Antibody recognition of a Streptomyces DUF5753 protein

The surface that the antibody covered on this Streptomyces DUF5753 domain-containing protein was largely helical, with nonpolar side chains lying among acidic and basic ones. All structures and binding effects described here were computational predictions, and none was measured experimentally.

Target sequence: MERKAARILDYSTNLVMGILQTEAYARAIFQGYFSRGEEEVIEGKVTARVRRRDVFDRDAPPYLWSILHEACLRTIVGSVEVMAGQLEYLLTAAASPHIKLQVMPFSAGAPAASTRPFTVLRFTGAPTVLYTETRVGGRMHDSARTVDAALDDYDLLRAHALSPDRSVTLLKTLLKEYRA

Starting antibody Fv: VH: QVQLVQSGGEVKKPGASVKVSCKASGYDINQFAISWVRQAPGQGLEWMGWIRFKYGTPNYEQKFQGRVTMTTDTSTGTAYMELRSLTSDDTAVYYCARDIQLAAKRGTTYWMDVWGQGTTVTVSS VL: DIQLTQSPDSLAVSLGERATINCKSSQSLSGNTKRLHALAWYQQKPGQPPKLLIYWGSIQASGVPDRFSGSGSGTDFTLTISSLQAEDVAVYYCQQSLQGPATFGGGTKVDIK

The two are predicted to dock like this:
């Protein structure tokens, strides 16, 4: 899915977007879901999550626009050390020519806070799709009406999020707090 | 504790090769690359290349292409740098350093946050 | 390759006074954001390996005292030691990571006056 996309638009609220997760962050998430003694399942999930970043190693990597709600940056996954490593990676990602990273601040209010997370995938020569994740699995939506509504929602989210530069400033501040 | 421990100093004749080891411990070695940097006596720092443990594919500075080989042994957590066809201009302290991992095939490593103690290589003619 | 020029080559500063080290790049080190610059600063004390002080132009590495700060943008960057201590006697190097190969400045030696 992501391997063929030309452009990816993502809004994430409670967890850092999977393609932007460090191994330690992903492991901490899966350790929270699985019982003791399921270590092979956990390592399989971590490996799969980390391999999603391989899309940026291809000859024509996708352009990514990622909006991360401030809530996911302040929710301690694993430990403060895991969070510091995760924020370090987000700063590296923000410096990439293929990635635009914005933070949705708590101050943006109810319209931004009430919007559920979603991903829009654009392809060269194929229809645009909307992806949503639920507890029971992911859903793909390809009707033009549904996709156009999601694109309109994304434009609104982009307008309420911090600018890329202000988002980097917040990430630097949070990183310093986690290292204190 | 994050540590990089290098092999001991060596004296070589021109035309010989040297292989310096760098043992990484105290962190998840698959998350980070190892850079190799050298410093000639009284001179500044010169970046030579980097390698990731996980992928084993090195990236060399053009000046060293054809003379340098960087490898890893994930089972021991050890990185290696071999420099061949030595001349007196290769006399230097050779450092390994941990770099922040970027996209493995496309980027240079950016920040060397933990350094080994250095290995002095002397090439006497 | 991106060239980095440091100035001055050496600097003598009284204890407790401000030390300022400059690094000039042959081209802009700003990436896609004007707040992240692909520049780092290292400290190297005699007989020791380099130590990372500052990265992304202005972010302090872990364990680095607050008296060390990085600033600047584009092609012009500054490392500032706000109140020089005896243990700060060292050579300081800037380093760019915008493009391969990673390159270093020539160094600035800081001594106590």
């Amino acid at each position: 899915m992501e391997r063929k996309a030309a452009r990816i638009l993502d809004y994430s609220t409670n967890l850092v977007m999977g393609i932007l997760q460090t191994e330690a962050y992903a492991r901490a998430i899966f350790q929270g879901y699985f019982s003791r003694g399921e270590e092979e399942v956990i390592e399989g999930k971590v490996t799969a999550r980390v391999r999603r970043r391989d899309v940026f190693d291809r000859d024509a990597p996708p352009y990514l626009w990622s909006i991360l709600h401030e809530a996911c940056l302040r929710t301690i996954v694993g430990s403060v050390e895991v969070m510091a490593g995760q924020l370090e990676y987000l700063l590296t990602a923000a410096a990439s020519p293929h990635i635009k990273l914005q933070v949705m601040p708590f101050s943006a209010g109810a319209p931004a806070a009430s919007t559920r997370p979603f991903t829009v995938l654009r392809f060269t020569g194929a229809p645009t799709v909307l992806y949503t994740e639920t507890r029971v699995g992911g859903r793909m939506h390809d009707s033009a009406r549904t996709v156009d509504a999601a694109l309109d929602d994304y434009d609104l989210l982009r307008a309420h999020a911090l600018s890329p530069d202000r988002s980097v400033t917040l990430l630097k501040t949070l990183l310093k707090e986690y290292r204190a | 504790q994050v540590q990089l421990v290098q092999s001991g100093g060596e004296v070589k004749k021109p035309g010989a090769s040297v292989k310096v080891s760098c043992k990484a411990s105290g962190y998840d070695i698959n998350q980070f690359a190892i850079s190799w940097v050298r410093q000639a006596p009284g001179q500044g720092l010169e970046w030579m290349g980097w390698i990731r443990f996980k992928y084993g594919t090195p990236n060399y500075e053009q000046k060293f292409q054809g003379r340098v080989t960087m490898t890893t042994d994930t089972s021991t957590g050890t990185a290696y740098m071999e420099l061949r066809s030595l001349t007196s201009d290769d006399t230097a302290v050779y450092y390994c350093a941990r770099d922040i991992q970027l996209a493995a095939k496309r980027g240079t490593t950016y920040w060397m946050d933990v350094w080994g103690q250095g290995t002095t290589v002397t090439v006497s003619s | 390759d991106i060239q980095l020029t440091q100035s001055p080559d050496s600097l003598a500063v009284s204890l407790g006074e401000r030390a300022t080290i400059n690094c000039k790049s042959s081209q802009s080190l700003s990436g896609n954001t004007k707040r992240l610059h692909a520049l780092a600063w290292y400290q190297q004390k005699p007989g020791q390996p380099p130590k990372l002080l500052i990265y992304w132009g202005s972010i302090q590495a872990s364990g680095v005292p607050d008296r060390f700060s990085g600033s600047g943008s584009g092609t012009d960057f500054t490392l500032t030691i706000s109140s020089l201590q005896a243990e700060d006697v060292a050579v300081y190097y800037c380093q760019q990571s915008l493009q391969g190969p990673a390159t270093f400045g020539g160094g600035t030696k800081v001594d106590i006056k």

Numbering runs sequentially along each chain. Antibody residues are marked heavy or light, and unmarked residues belong to the target. Each design was compared with the parent sequence, the best found up to that point.

The first design changed heavy alanine 103 to isoleucine, light asparagine 32 to proline and light arginine 35 to serine. In CDR-H3, the alanine had grazed Asp57. In CDR-L1, the asparagine had hydrogen-bonded to the Ser96 backbone, and the arginine had lain against Asp165 and Val168. By the model's reckoning, the variant was a stronger binder, and it became the parent sequence. Heavy Ile103 met Tyr89, light Pro32 rested on Ala95 and Pro97, and light Ser35 retained Val168. Added nonpolar contact plausibly helped, though no mutation could be credited alone.

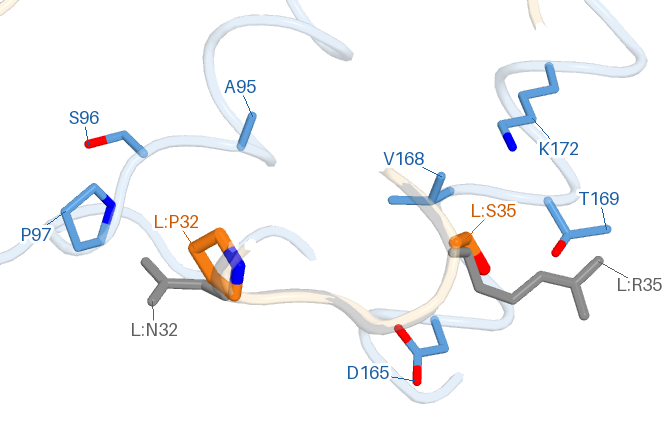
Light asparagine 32 to proline and arginine 35 to serine near Ala95, Pro97 and Val168, with old side chains gray, new ones orange and target residues blue. Throughout, dashed lines are the polar contacts of just the one model drawn; only those that persist from model to model count as bonds in the text.

The next design changed heavy leucine 102 to isoleucine, heavy alanine 104 to serine and light isoleucine 59 to leucine. These had touched, respectively, Tyr89, Phe56 and Asp57 (faintly), and Lys172. Against the parent sequence, the combination likely lost on binding. No reliable placement emerged to explain why such conservative changes fared poorly.

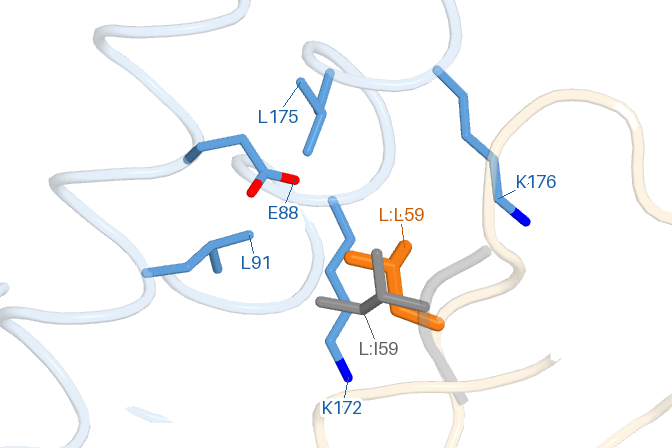
Light isoleucine 59 to leucine near Leu91, Lys172 and Leu175.

Heavy glutamine 31 to leucine was combined with light proline 32 to leucine and light lysine 34 to glycine. The glutamine had lain against Glu23, the proline against Ala95 and Pro97, and the lysine against Asp165. Predicted engagement of the target waned sharply. The complex could not be modelled with confidence, but trading proline and lysine for more flexible residues may have loosened CDR-L1.

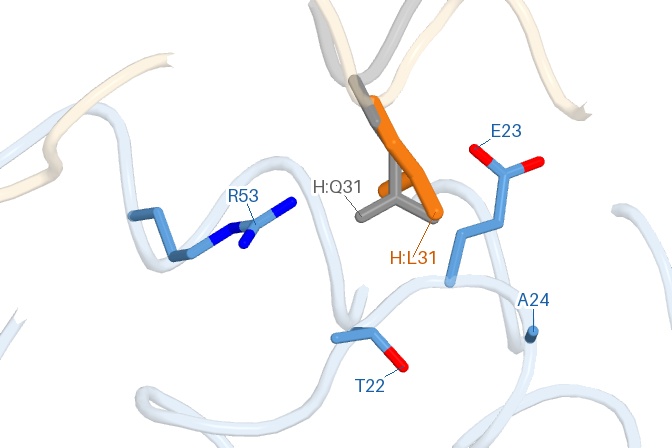
Heavy glutamine 31 to leucine near Glu23 and Arg53.

Another design changed heavy glutamine 31 to tryptophan, heavy isoleucine 103 to phenylalanine and light serine 58 to lysine. The glutamine had contacted Glu23, the isoleucine Tyr89, and the serine had hydrogen-bonded to Lys172. These mutations yielded a binder predicted to grip far less firmly. Its orientation was uncertain, although aromatic crowding and a positive charge beside Lys172 were both possible causes.

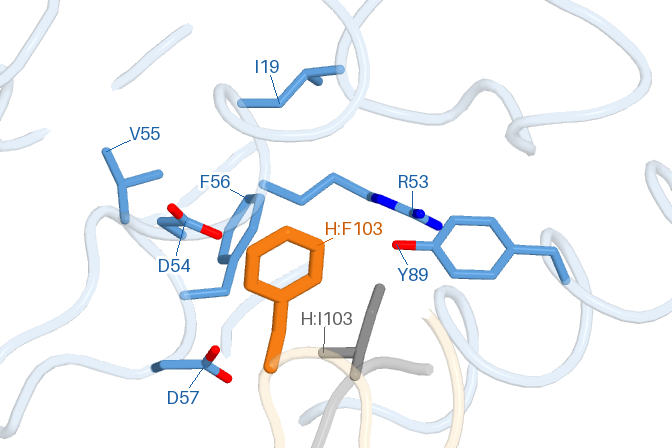
Heavy isoleucine 103 to phenylalanine near Phe56 and Tyr89, with the variant laid onto the earlier design's pose.

Light serine 58 to aspartate was tested alone, at the CDR-L2 position that hydrogen-bonded to Lys172. With this mutation, the antibody was expected to bind much more avidly, and it was carried forward. The aspartate formed a salt bridge with Lys172, while light Ser35 gained hydrogen bonds to Asp165. Replacing a neutral hydroxyl with a complementary charge probably accounted for the gain.

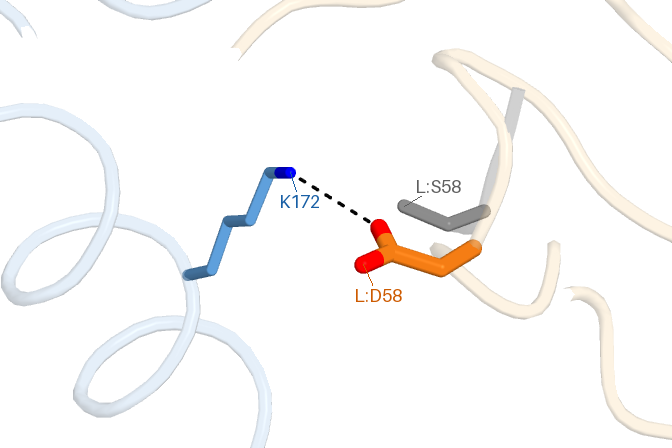
Light serine 58 to aspartate beside Lys172.

Heavy arginine 52 to tyrosine came with light leucine 36 to valine and light tyrosine 55 to proline. The arginine had paired with Asp57, the leucine had covered Ala94, Ala95 and Val168, and the framework tyrosine had hydrogen-bonded to Glu88 and Arg179. The model judged this variant a much weaker binder. Light Val36 kept the leucine's partners, but heavy Tyr52 made no lasting contact and light Pro55 only brushed Glu88. Losing polar interactions on both chains was a likely cause.

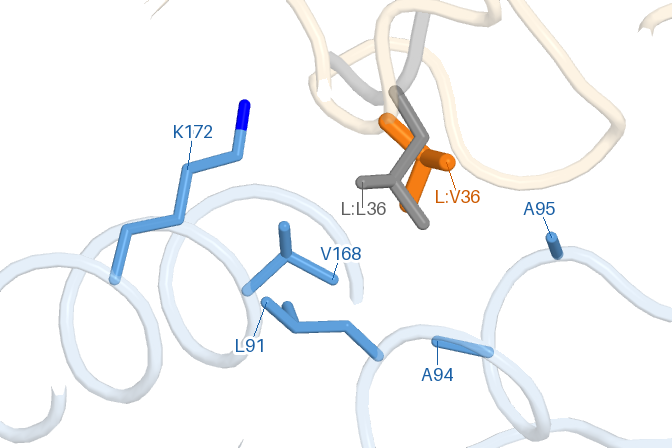
Light leucine 36 to valine near Ala94, Ala95 and Val168.

The following design changed heavy leucine 102 to arginine, light leucine 36 to glycine and light tyrosine 55 to histidine. The heavy leucine had rested on Tyr89, Thr92 and Ala93, the light leucine on Ala94, Ala95 and Val168, and the tyrosine had bridged Glu88 and Arg179. Predicted binding fell short of the parent sequence. Light His55 preserved both hydrogen bonds, whereas heavy Arg102 scarcely reached Tyr89 and light Gly36 scarcely reached Val168, pointing to lost nonpolar packing.

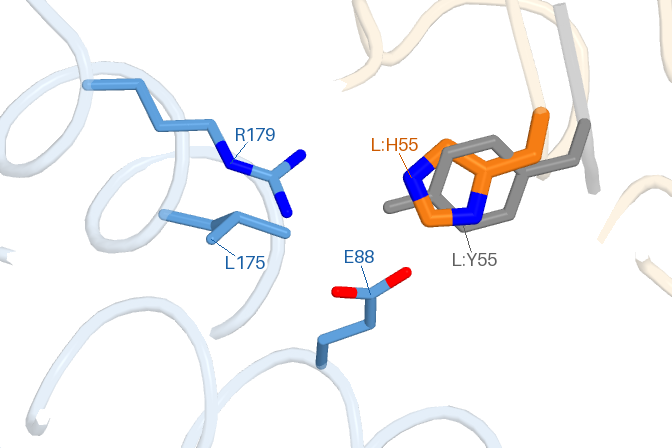
Light tyrosine 55 to histidine near Glu88 and Arg179.

Heavy tyrosine 55 to glutamine was paired with light leucine 36 to phenylalanine. This CDR-H2 tyrosine had hydrogen-bonded to Asp57, and the leucine had occupied the patch around Ala94, Ala95 and Val168. Modelled engagement weakened greatly. Heavy Gln55 let go of Asp57. Light Phe36 kept the patch and added Leu91, but light Thr33 lost its hydrogen bond to the Ala94 backbone. Either the missing tyrosine or a loop displaced by the larger ring could have been responsible.

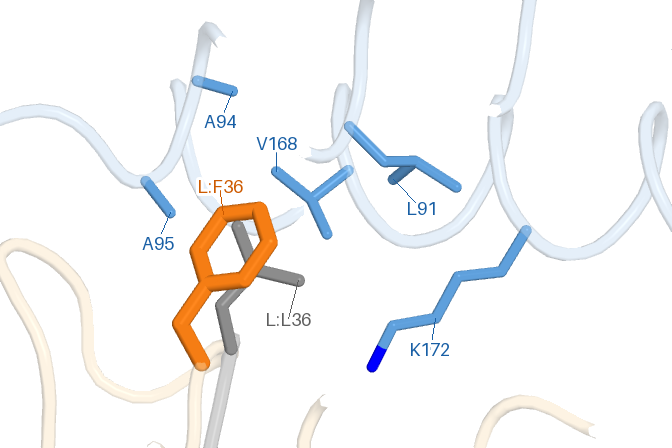
Light leucine 36 to phenylalanine near Leu91, Ala94, Ala95 and Val168.

In CDR-H3, heavy isoleucine 100 to proline accompanied heavy leucine 102 to valine. The isoleucine had only skimmed Thr92, while the leucine lay on Tyr89, Thr92 and Ala93. The resulting antibody was predicted to grip about as firmly as the parent sequence, which was retained. Heavy Pro100 made no persistent contact, heavy Val102 moved to Ser96, and heavy Ile103 picked up Thr92. The loop apparently compensated by repacking.

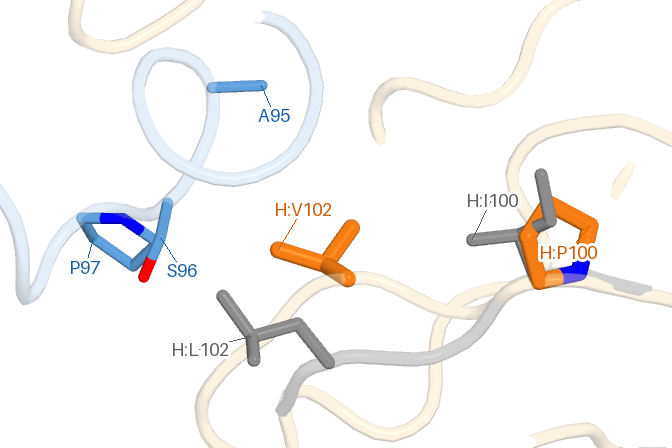
Heavy leucine 102 to valine and isoleucine 100 to proline near Ala95, Ser96 and Pro97, with the old binder laid onto the new pose.

Heavy alanine 104 to glycine was combined with light isoleucine 59 to valine. The alanine had grazed Asp57, and the isoleucine had leaned on Lys172. With both mutations, the antibody was predicted to bind more avidly, and it became the parent sequence. The new residues' contacts changed little, but heavy Gln101 reached Tyr89, heavy Ile103 reached Thr92, and the heavy Lys105 backbone hydrogen-bonded to Asp57. Glycine may have let CDR-H3 settle closer, although its effect was not separated from the valine's.

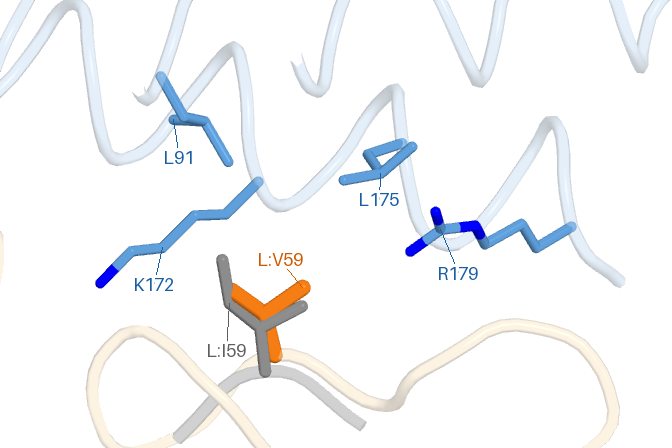
Light isoleucine 59 to valine near Leu91, Lys172 and Leu175.

Heavy arginine 52 to tyrosine returned alongside light leucine 36 to tyrosine. The arginine had formed a salt bridge with Asp57, and the leucine had nestled among Leu91, Ala94, Ala95 and Val168. By the model's estimate, this was a far weaker binder. No dependable structure resulted, but a bulky ring bearing a hydroxyl may have suited that nonpolar patch poorly.

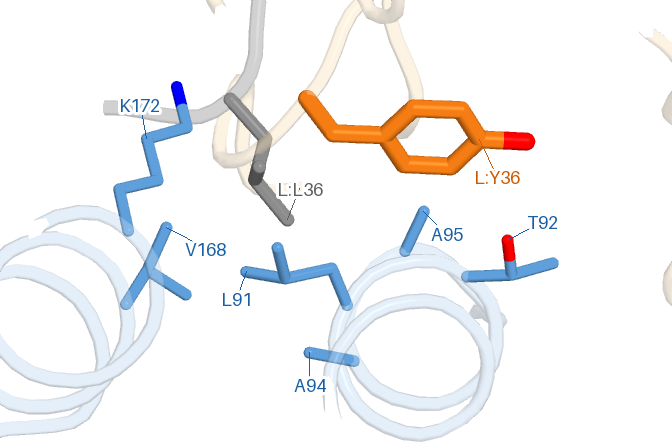
Light leucine 36 to tyrosine near Leu91, Ala94, Ala95 and Val168.

A design confined to the heavy chain changed aspartate 28 to asparagine, isoleucine 29 to phenylalanine, aspartate 99 to asparagine and tryptophan 111 to phenylalanine. Only heavy Asp28, in CDR-H1, had steadily touched the target, against the like-charged Glu23. The set likely won on binding and was carried forward. Heavy Asn28 hydrogen-bonded to Glu23 and heavy Gln31 to Arg53, while heavy Arg52 lost its salt bridge. The other three new residues made no regular contact, leaving the source of the gain unclear.

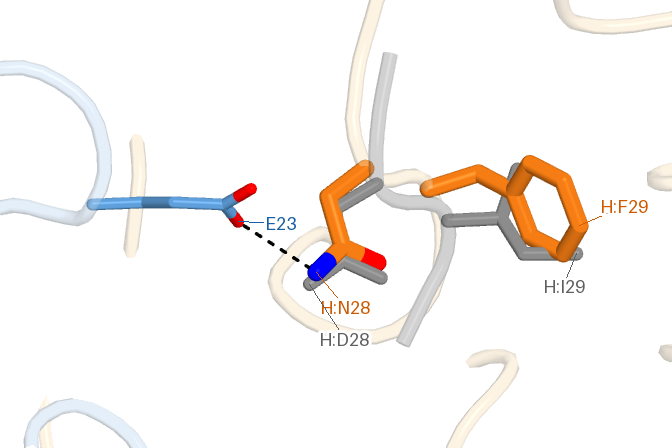
Heavy aspartate 28 to asparagine and isoleucine 29 to phenylalanine, shown with Glu23.

Light leucine 36 to asparagine was made alone, replacing the side chain that contacted Leu91, Ala94, Ala95 and Val168. Computed engagement declined, and the parent sequence stood. The asparagine kept only Val168, and neighboring light Thr33 and Ser35 lost hydrogen bonds to Ala94 and Asp165. The leucine thus seemed both to cover a hydrophobic patch, which a polar amide does poorly, and to position its loop.

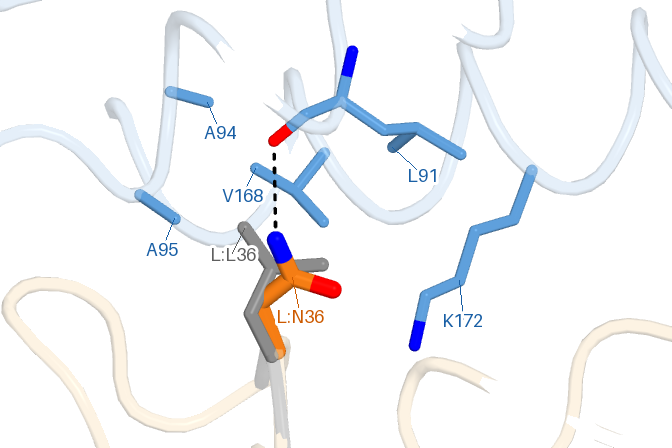
Light leucine 36 to asparagine near Leu91, Ala94, Ala95 and Val168.

Light aspartate 58 to glutamate lengthened the side chain paired with Lys172. It yielded a binder expected to grip about as firmly, and the aspartate was kept. The salt bridge survived, suggesting that charge mattered more than reach beside a flexible lysine.

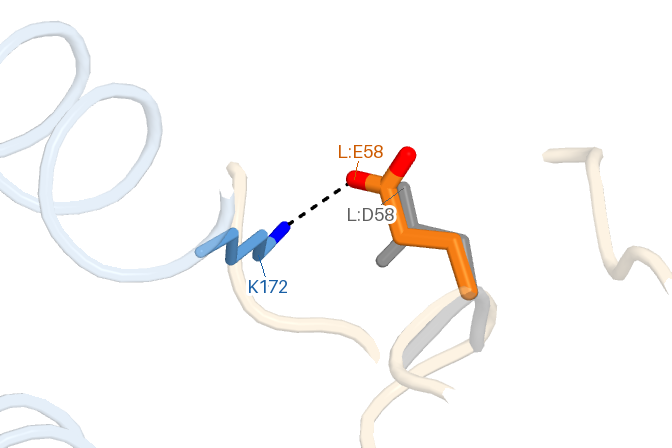
Light aspartate 58 to glutamate beside Lys172.

Heavy asparagine 28 to aspartate restored the original residue where the amide had hydrogen-bonded to Glu23. With this mutation, the antibody might well bind much as before, by prediction, so the parent sequence remained. The like-charge pairing returned, and heavy Gln101 gained a hydrogen bond to Arg53. The earlier improvement therefore probably arose among heavy positions 29, 99 and 111, perhaps through loop conformation.

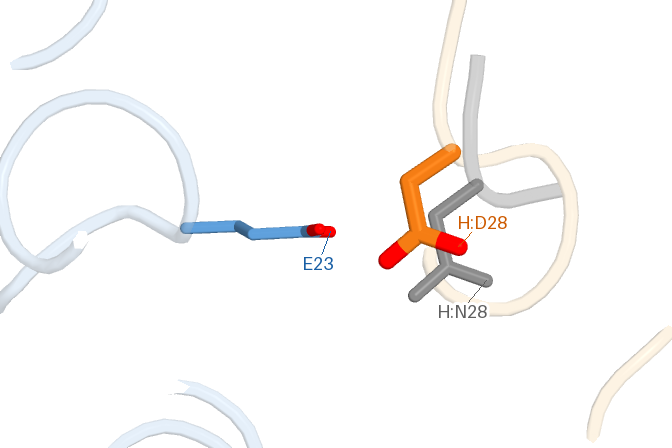
Heavy asparagine 28 to aspartate beside Glu23.

The best design carried heavy Asn28, Phe29, Asn99, Ile103, Gly104 and Phe111 with light Pro32, Ser35, Asp58 and Val59. Its interface was modelled with confidence, and its predicted binding far exceeded that of the starting antibody.

Final sequence: VH: QVQLVQSGGEVKKPGASVKVSCKASGYNFNQFAISWVRQAPGQGLEWMGWIRFKYGTPNYEQKFQGRVTMTTDTSTGTAYMELRSLTSDDTAVYYCARNIQLIGKRGTTYFMDVWGQGTTVTVSS VL: DIQLTQSPDSLAVSLGERATINCKSSQSLSGPTKSLHALAWYQQKPGQPPKLLIYWGDVQASGVPDRFSGSGSGTDFTLTISSLQAEDVAVYYCQQSLQGPATFGGGTKVDIK

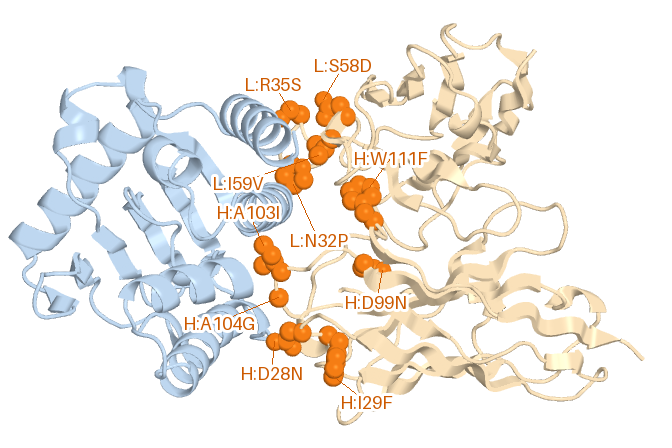
The final complex, with the target pale blue, the binder pale orange and side chains differing from the start as orange spheres.

The predictions most clearly favored an acidic residue at light 58, opposite Lys172, and leucine at light 36, over Leu91, Ala94, Ala95 and Val168. Every design replacing that leucine fared worse, though only asparagine was tested alone. The favored interface also set heavy Ile103 against Phe56, Tyr89, Thr92, Ala93 and Ile99, light Pro32 against Pro97, and light Tyr55 within hydrogen-bonding reach of Glu88 and Arg179. Heavy Lys54, Tyr55, Lys105 and Arg106 met the acidic stretch of Asp54, Asp57 and Asp59 with positive charges and hydrogen bonds, while heavy 28 tolerated either an amide or an acid. On the weaker evidence of combined mutations, the predictions argued against a positive charge facing Lys172, aromatic rings at light 36 or heavy 103, and removing the hydrogen-bonding side chain at position 55 of either chain.